A protein surface that mixes leucines and phenylalanines with arginines poses a chemical problem: a binder must cover the oily side chains without burying charges that have no partner. Here that surface belongs to a CHAD domain-containing protein from Candidatus Glassbacteria, and the binder is a 79-residue helical miniprotein. Every structure and every effect on binding described here comes from computation, not experiment.

Target sequence: MEKSLTGKNVIQRWQARVERGLAGLVEKAAGTTELERYSEALKQSRSLKSLNAPLSRLLNTLGEIGLRLGFSLLSLILLKKGETLDPQDPLLKINLSRARLGLANRFLLRAPESGAAAYNLTDGKKRLEALLGKNILPDSRSVEAGLLLRRIEDRLEMWGDFKRGELESEAIREFLSQENKKYQRIRSAKIATEMELEKFSGGKTGFYYREYRQEQEKKREKRRRHGG

Starting binder: MTKKEKNKERIKKLKELLKEFEDDNPPPSEKQLKEAVDLAQKIYKVYLENSDDDDDEEEKKIIKQLFYFVKSLLVLYKI

In silico complex, binder last:
């Protein structure tokens, strides 16, 4: 049996299969603007390459849905495929960074001593820095990306304190638990934007590790002054 | 048990399956993904059939989105 397929041919067959499967299912259901754009592009297209951008946009929308549902790894699978199809899509970079932050939180909870959390945080940081450096986003998206970058940098500071032995794994779990509880209050079936998270935090929150650390140090100083 | 009550149990089971896929070290098998798609399809069909509708419009949107999310995972797996 001759192998007639190359890496590009396998990718092209995958693209065609995904396009037909998703278009057929969702076209009948109607409702998403990205699916309508994809369906029309499919009708007009004579080349699979002309469908890369519409399909990438659809995969980004589906990945975003997965992030709203709390599935960072499953969403990353969709988002990485979208990135392969359209590496320059700025909205993909924002959602990829969200997925990386979610995975980093998982690794911080399960195996903080591993480099997996730091790898994911660094990947997200690099993507956001490159994106923000291009200055191509609308203002609202630039604010969103900047706040997400701030969260990632804050989480890298937490990991650094753990790596140096200045933070225990139990404190990581407590911080992430407090963050999750506050996040759940604004999670009424919508993905929280970084602006909504900042607004909800009210300035006294566990959303940022640095503020949590400062609060813990104040408690230790108060205990020393009153207890001894 | 009403169709709505059965659907709420299907949604709960589907979320548990997706959480297992998210949390487990080995990736899900094709059989497991097909099971998730079957659940999502049943959930969605109940919504399409019961269009008279005290249902929250946001809930309907989430159910439709959930079905497409799960279906896309199976499509990517087969490739």
């Amino acid at each position: 049996m001759e192998k007639s397929l190359t890496g590009k041919n396998v990718i092209q067959r995958w693209q065609a299969r995904v396009e037909r499967g998703l278009a057929g299912l969702v076209e009948k259901a109607a409702g998403t603007t990205e699916l309508e754009r994809y369906s029309e592009a499919l009708k007009q297209s004579r080349s699979l390459k002309s469908l890369n951008a519409p399909l990438s946009r659809l995969l980004n929308t589906l990945g975003e849905i997965g992030l709203r549902l709390g599935f960072s790894l499953l969403s990353l699978i969709l988002l990485k495929k979208g990135e392969t199809l359209d590496p320059q899509d700025p909205l993909l970079k924002i959602n990829l960074s969200r997925a990386r932050l979610g995975l980093a939180n998982r690794f911080l909870l399960r195996a903080p001593e591993s480099g997996a959390a730091a790898y994911n945080l660094t990947d997200g940081k690099k993507r956001l820095e490159a994106l923000l450096g291009k200055n191509i986003l609308p203002d609202s998206r630039s604010v969103e990306a900047g706040l997400l970058l701030r969260r990632i940098e804050d989480r890298l500071e937490m990991w650094g304190d753990f790596k140096r032995g200045e933070l225990e794994s139990e404190a990581i779990r407590e911080f992430l638990s407090q963050e999750n509880k506050k996040y759940q209050r604004i999670r009424s079936a919508k993905i929280a934007t970084e602006m909504e998270l900042e607004k909800f935090s009210g300035g006294k929150t566990g959303f940022y590790y640095r503020e949590y650390r400062q609060e813990q140090e104040k408690k230790r100083e108060k205990r020393r002054r009153h207890g001894g | 048990m009403t169709k709505k009550e059965k659907n709420k149990e299907r949604i709960k089971k589907l979320k548990e399956l997706l959480k297992e896929f998210e949390d487990d070290n080995p990736p899900p098998s094709e059989k497991q993904l097909k099971e998730a798609v079957d659940l999502a399809q049943k959930i969605y069909k109940v919504y399409l059939e019961n269009s008279d509708d005290d249902d929250d419009e946001e809930e309907k949107k989430i159910i439709k989105q959930l079905f497409y999310f799960v279906k896309s995972l199976l499509v990517l797996y087969k490739i």

Each variant is compared with the parent sequence, meaning the best design so far. Residues belong to the binder unless marked as the target's.

The first variant changes L to Q at position 18, N to R at 25 and Y to R at 68. L18, in helix 1, rests on target F71 and L74, loop residue N25 has no steady contact, and Y68, in helix 3, meets target A29. Can you tell whether this improves or worsens predicted binding?

It worsens it greatly, and no reliable pose emerges. Putting polar glutamine against oily side chains is one plausible cause.

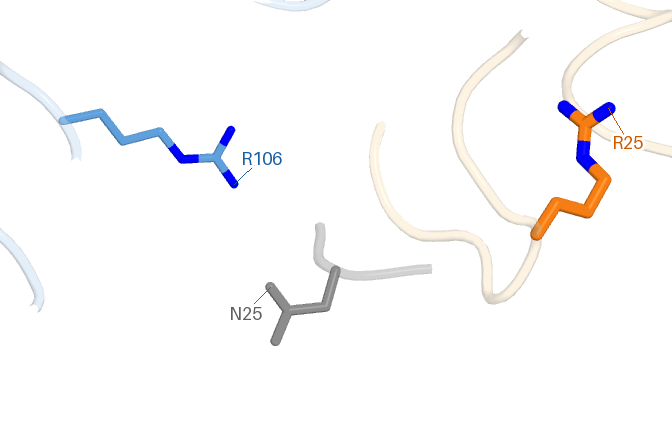
N to R at 25, overlaid on the parent's pose near target R106, with the old side chain gray, the new orange and target residues blue. Throughout, dashed lines are the polar contacts of just the one model drawn; the text counts only contacts that most of the models share.

Take Y to F at position 68 with F to I at 69. Y68 touches target A29, while F69, also in helix 3, nestles among target G66, F71, L74 and L78. Is predicted binding gained or reduced?

Sharply reduced, with the binder's placement uncertain. Branched isoleucine may fit poorly where a flat ring sat.

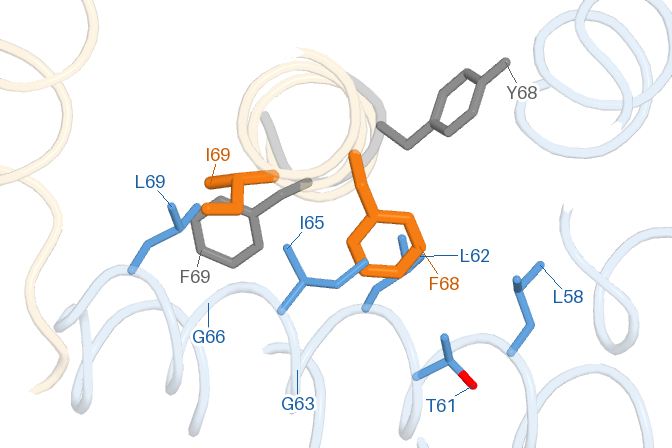
F to I at 69 and Y to F at 68, overlaid near target L62, I65, G66 and L69.

Now Y to F at position 68 accompanies F to M at 69, altering the same contacts. Is this harmful or helpful to the modelled complex?

Very harmful; again no dependable pose forms. Flexible methionine may be no substitute for the ring, though the shared loss of the Y68 hydroxyl could explain both results.

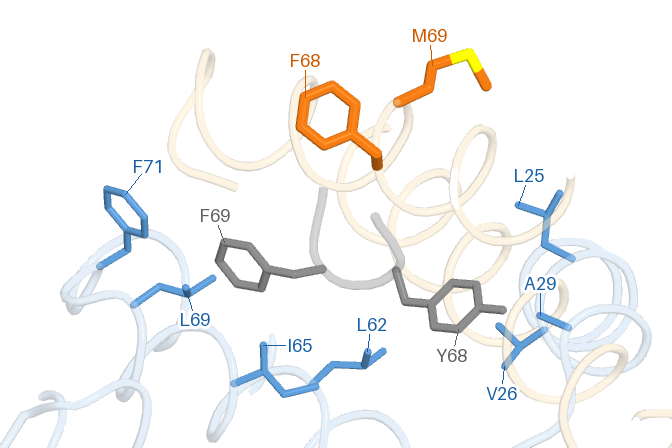
F to M at 69 and Y to F at 68, overlaid near target A29, L62, I65 and F71.

In helix 1, K to E at position 15 joins E to H at 22. K15 grazes target F71. E22 lies against target F71 and L73 and hydrogen-bonds to the backbone of target S72, L73 and L74, while its own backbone bonds to target R106. Would this variant be expected to bind less well than the parent?

Yes, far less well, with no trustworthy pose. Histidine probably cannot mimic a carboxylate accepting hydrogen bonds from backbone NH groups.

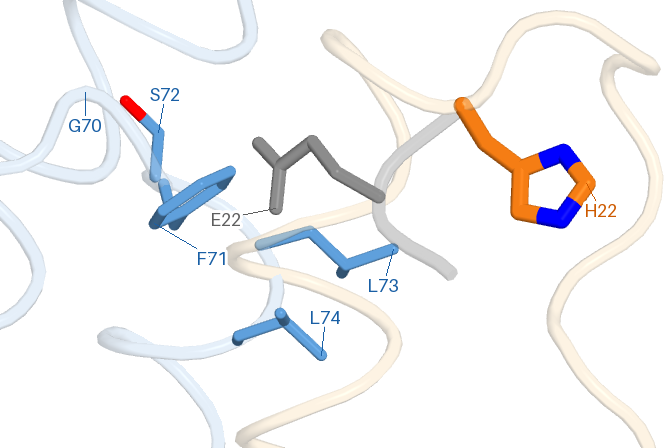
E to H at 22, overlaid beside target F71, S72, L73 and L74.

Consider E to M at position 22, I to M at 62 and K to E at 64. E22 holds the target backbone, while I62 and K64, in helix 3, only brush target L69 and A29, respectively. Does predicted binding improve or worsen?

It worsens greatly, leaving the pose unresolved. Methionine has glutamate's reach but lacks its oxygens, a likely liability.

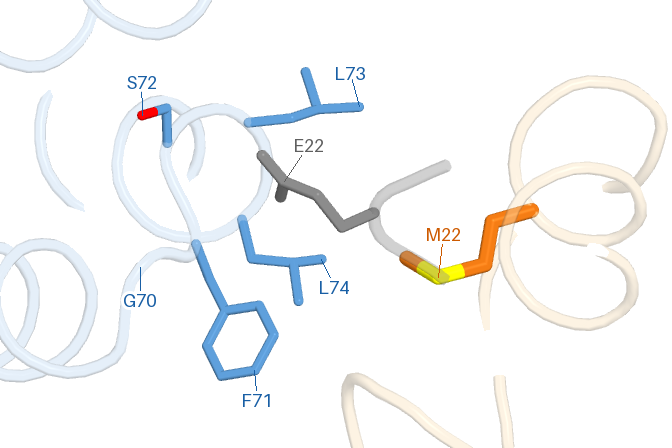
E to M at 22, overlaid beside target F71, S72, L73 and L74.

Another variant has L to M at position 18, Y to N at 44 and I to A at 62. L18 covers target F71 and L74, Y44 in helix 2 makes no lasting contact, and I62 skims target L69. Is binding gained or reduced in the model?

Greatly reduced, with no settled pose. The contacts offer little explanation, though shrinking Y44 and I62 might loosen the binder's own fold.

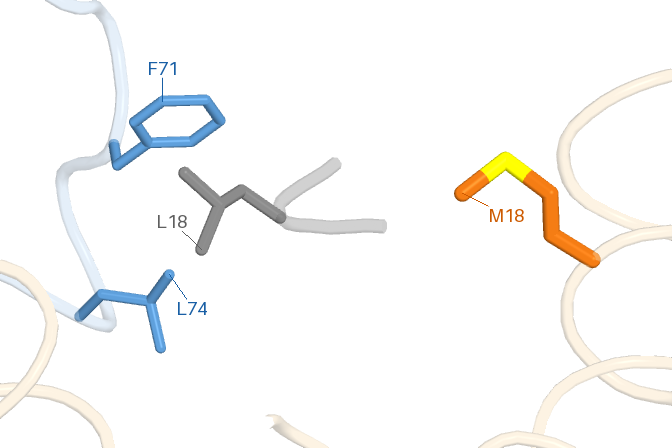
L to M at 18, overlaid near target F71 and L74.

Suppose L to F at position 18 comes with I to N at 79. L18 touches target F71 and L74, and I79, at the binder's tail, touches target W14 and V18. Is the pair predicted to harm or help?

It harms severely, and the binder finds no convincing position. A ring may crowd the leucine's space, but the mutations cannot be separated.

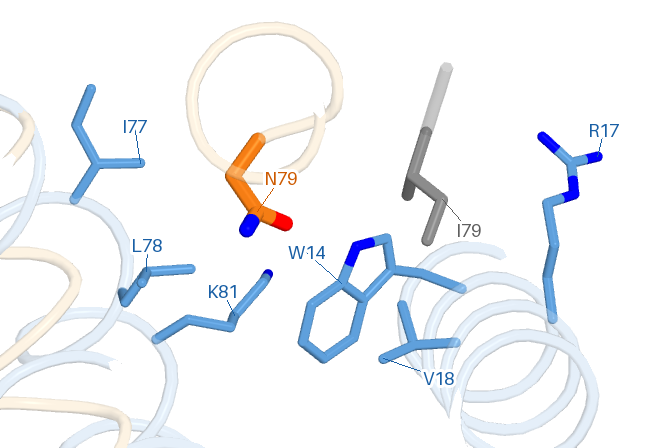
I to N at 79, overlaid near target W14, R17 and V18.

Next come L to E at position 18, E to K at 22 and L to Y at 76. L18 and E22 share target F71 and L74, and L76, in helix 3, leans on target L78. Is this variant predicted to bind less well?

Yes, much less well, without a credible pose. It likely suffers from an acid against oily residues and a positive charge facing backbone NH groups.

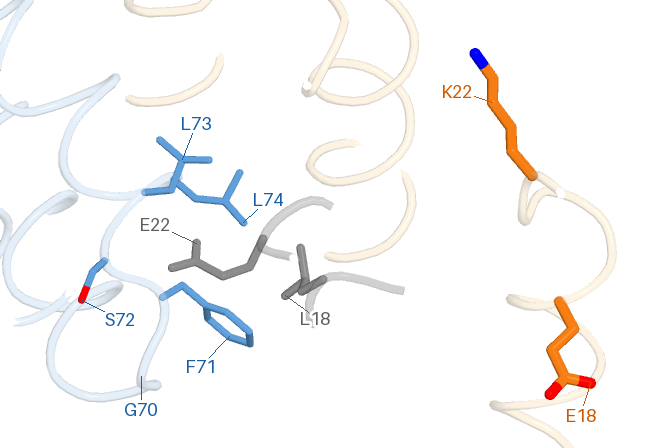
E to K at 22 and L to E at 18, overlaid beside target F71, S72, L73 and L74.

Try E to D at position 22 with L to I at 76. E22 bonds to the backbone of target S72 through L74, and L76 contacts target L78. Can you tell whether computed binding improves or worsens?

It improves, and this becomes the parent sequence. D22 keeps the backbone bonds to target L73 and L74, packs against target L74 and adds a salt bridge to target R106. I76 still meets target L78, and a shift in pose brings F67 onto target L25. The shorter acid may suit this site better, although neither mutation is tested alone.

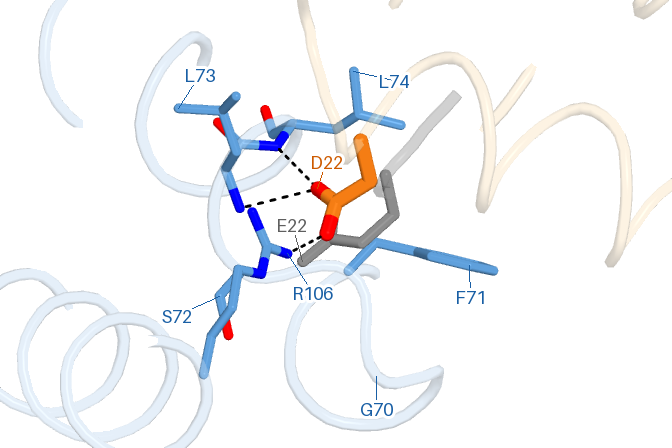
E to D at 22, with target F71, S72, L73, L74 and R106.

The next variant carries K to Q at position 19, F to L at 69 and V to A at 75. K19, in helix 1, grazes target F71. F69 sits among target G66, F71, L74 and L78, and V75, in helix 3, touches target V18. Is predicted binding gained or reduced?

Heavily reduced. In a shifted pose Q19 reaches target F71, but L69 retains only target F71 and A75 loses its contact. The smaller side chains probably leave hydrophobic surface uncovered.

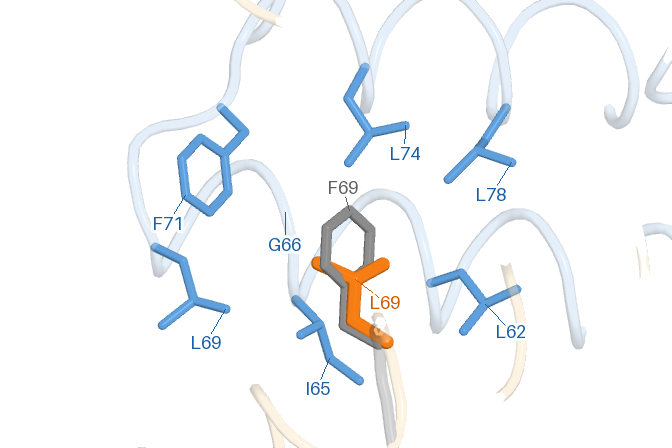
F to L at 69, with the old binder overlaid on the new pose, near target G66, F71, L74 and L78.

Two loop positions change together: N to G at position 25 and I to S at 79. N25 has no stable contact, and I79 now touches target W14. Is this harmful or helpful to the predicted complex?

Helpful, so both are carried forward. Neither new residue holds the target, but the binder repositions, with F69 gaining target L62 and F67 leaving target L25. The contacts do not clearly explain the gain; glycine may ease the loop's turn.

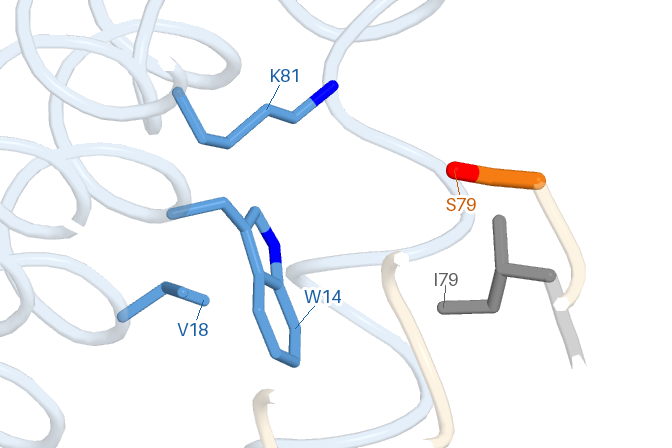
I to S at 79, with target W14, V18 and K81.

In helix 3, K to E at position 64 joins L to I at 66. K64 now hydrogen-bonds to the backbone of target L25, and L66 lightly touches target L69. Would this variant bind less well in the model?

Yes, far less well. E64 loses its contact, while I66 settles against target L69. As the pose moves, D23 engages target S72, but D22 loses target F71 and its backbone bonds to target S72 and L73. Glutamate cannot donate lysine's hydrogen bond, which may trigger the slip.

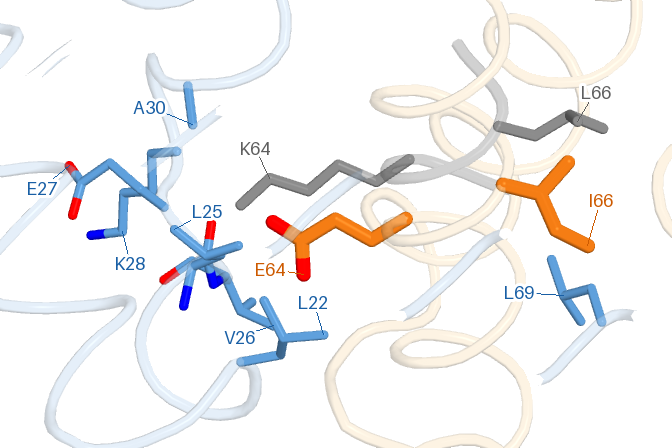
K to E at 64 and L to I at 66, with target L25, K28 and L69.

Now take F to H at position 21 and Y to K at 68. F21, in helix 1, is listed against target L74, and Y68 now contacts target L25, L35 and L62. Does modelled binding improve or worsen?

It worsens greatly, with no well-defined pose. Both mutations put more polar groups against leucines, and lysine's charge may be especially costly.

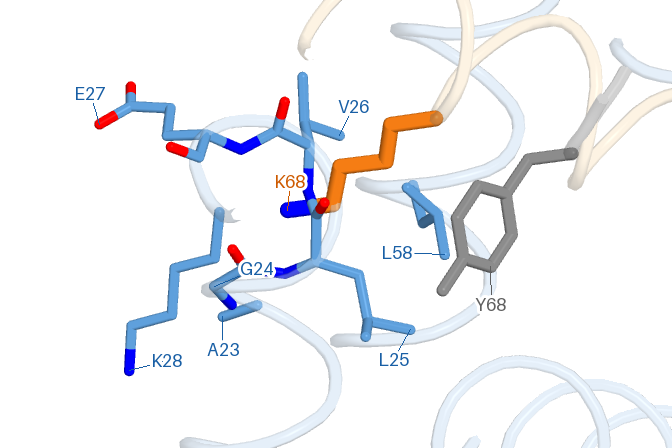
Y to K at 68, overlaid near target L25, K28 and L58.

Another pairing is L to I at position 18 with D to W at 24. L18 rests on target F71 and L74, and loop residue D24 forms salt bridges with target R106 and R110. Is computed binding gained or reduced?

Strongly reduced. W24 lies against target F107, R110 and A111, and the shifted pose adds contacts for P28 and L66. However, I18 and D22 both lose target L74, and Y68 loses target L35. The new packing apparently cannot repay the lost charge pairing and backbone bonding.

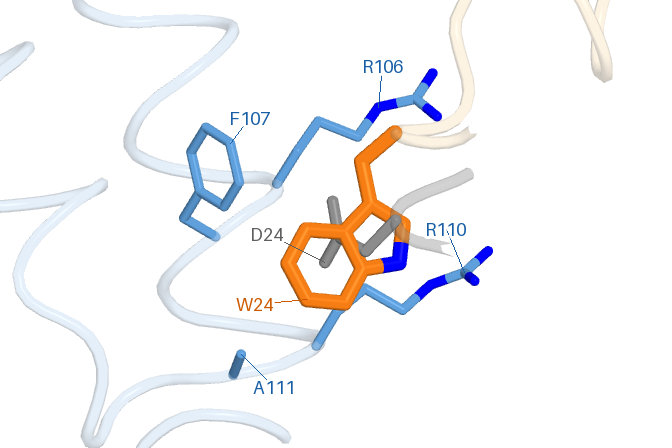
D to W at 24, with target R106, F107, R110 and A111.

Consider D to Y at position 22 and F to A at 69. D22 bonds to the backbone of target S72 through L74 and pairs with target R106, while F69 contacts target L62, G66, F71, L74 and L78. Is this predicted to be harmful or helpful?

Very harmful, and no reliable complex appears. Losing either the carboxylate or the ring could plausibly be enough.

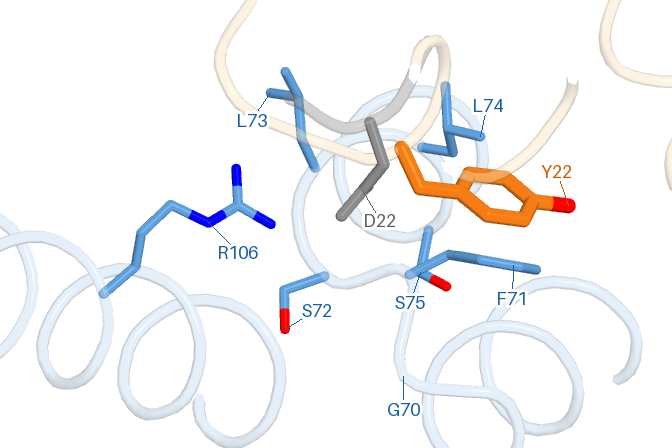
D to Y at 22, overlaid near target S72, L73, L74 and R106.

This variant has S to T at position 29, Y to Q at 68 and K to M at 71. Loop residue S29 lacks a steady contact, Y68 touches target L25, L35 and L62, and K71, in helix 3, skims target L35, E36 and S39. Would it be expected to bind less well than the parent?

No, it is predicted to bind better and becomes the parent sequence. T29 stays free, Q68 meets target L25 and I65 and hydrogen-bonds to the backbone of target A30, and M71 covers target L25. The pose shifts, placing F67 on target L25, K28 and A30, while the D24 bridge to target R110, the F69 contact with target L62 and the L73 contact with target L78 disappear. A neutral amide and an oily methionine may suit this patch, but all three mutations share the credit.

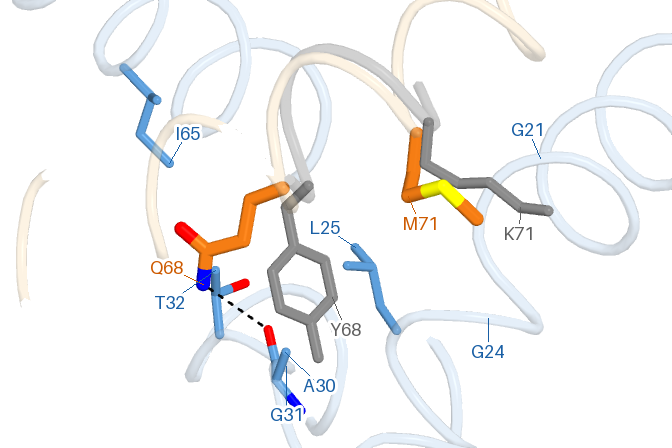
Y to Q at 68 and K to M at 71, with the old binder overlaid on the new pose, near target L25, A30 and I65.

Take F to D at position 67 with K to D at 78. F67, in helix 3, lies over target L25, K28 and A30, and the backbone of K78, in the tail, bonds to target R17. Can you tell whether predicted binding improves or worsens?

It worsens greatly, and the pose becomes uncertain. Although basic target residues are nearby, aspartate probably cannot replace the ring's hydrophobic cover.

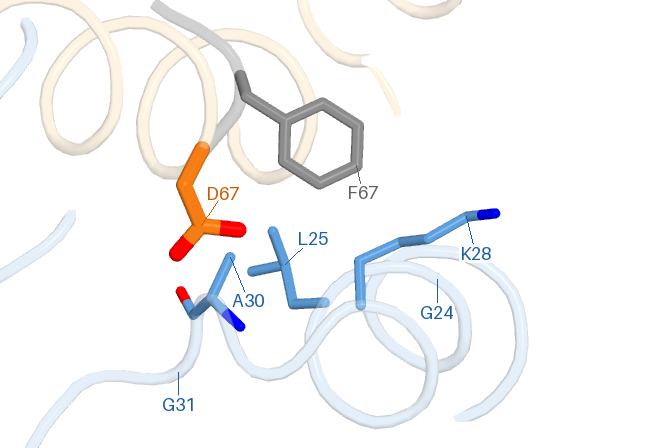
F to D at 67, overlaid near target L25, K28 and A30.

The best design therefore carries D22, G25, T29, Q68, M71, I76 and S79. It is predicted to bind far better than the start, with a confidently modelled interface.

Final binder: MTKKEKNKERIKKLKELLKEFDDDGPPPTEKQLKEAVDLAQKIYKVYLENSDDDDDEEEKKIIKQLFQFVMSLLVIYKS

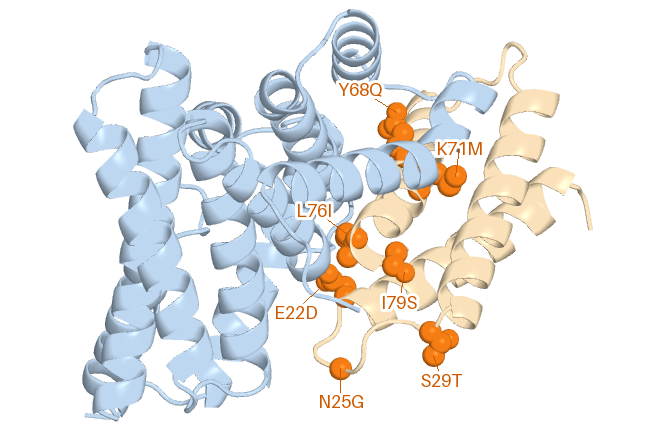
The whole final complex, with the target pale blue, the binder pale orange and side chains that differ from the start as orange spheres.

The predictions favor an acid at position 22, with aspartate in the best design, to meet the backbone of target S72 through L74 and pair with target R106. Acids in the following loop complement the target's arginines, with D23 finally pairing with target R110. They also favor phenylalanine at 69 and leucine at 18, both against target F71. Every variant replacing either fares much worse, though always with other mutations present.

Around target L25 and A30, the predictions favor an aromatic ring at 67, a neutral hydrogen-bonding side chain at 68 and a hydrophobic one at 71. V75 and I76 extend the oily contact to target V18 and L78, while position 79 needs no large side chain. The changes to avoid, judging from these combined mutations, are removing the acid at 22 or 24, replacing the ring at 69, introducing glutamate at 64, and placing charges against the hydrophobic surface at 18, 67 or 68.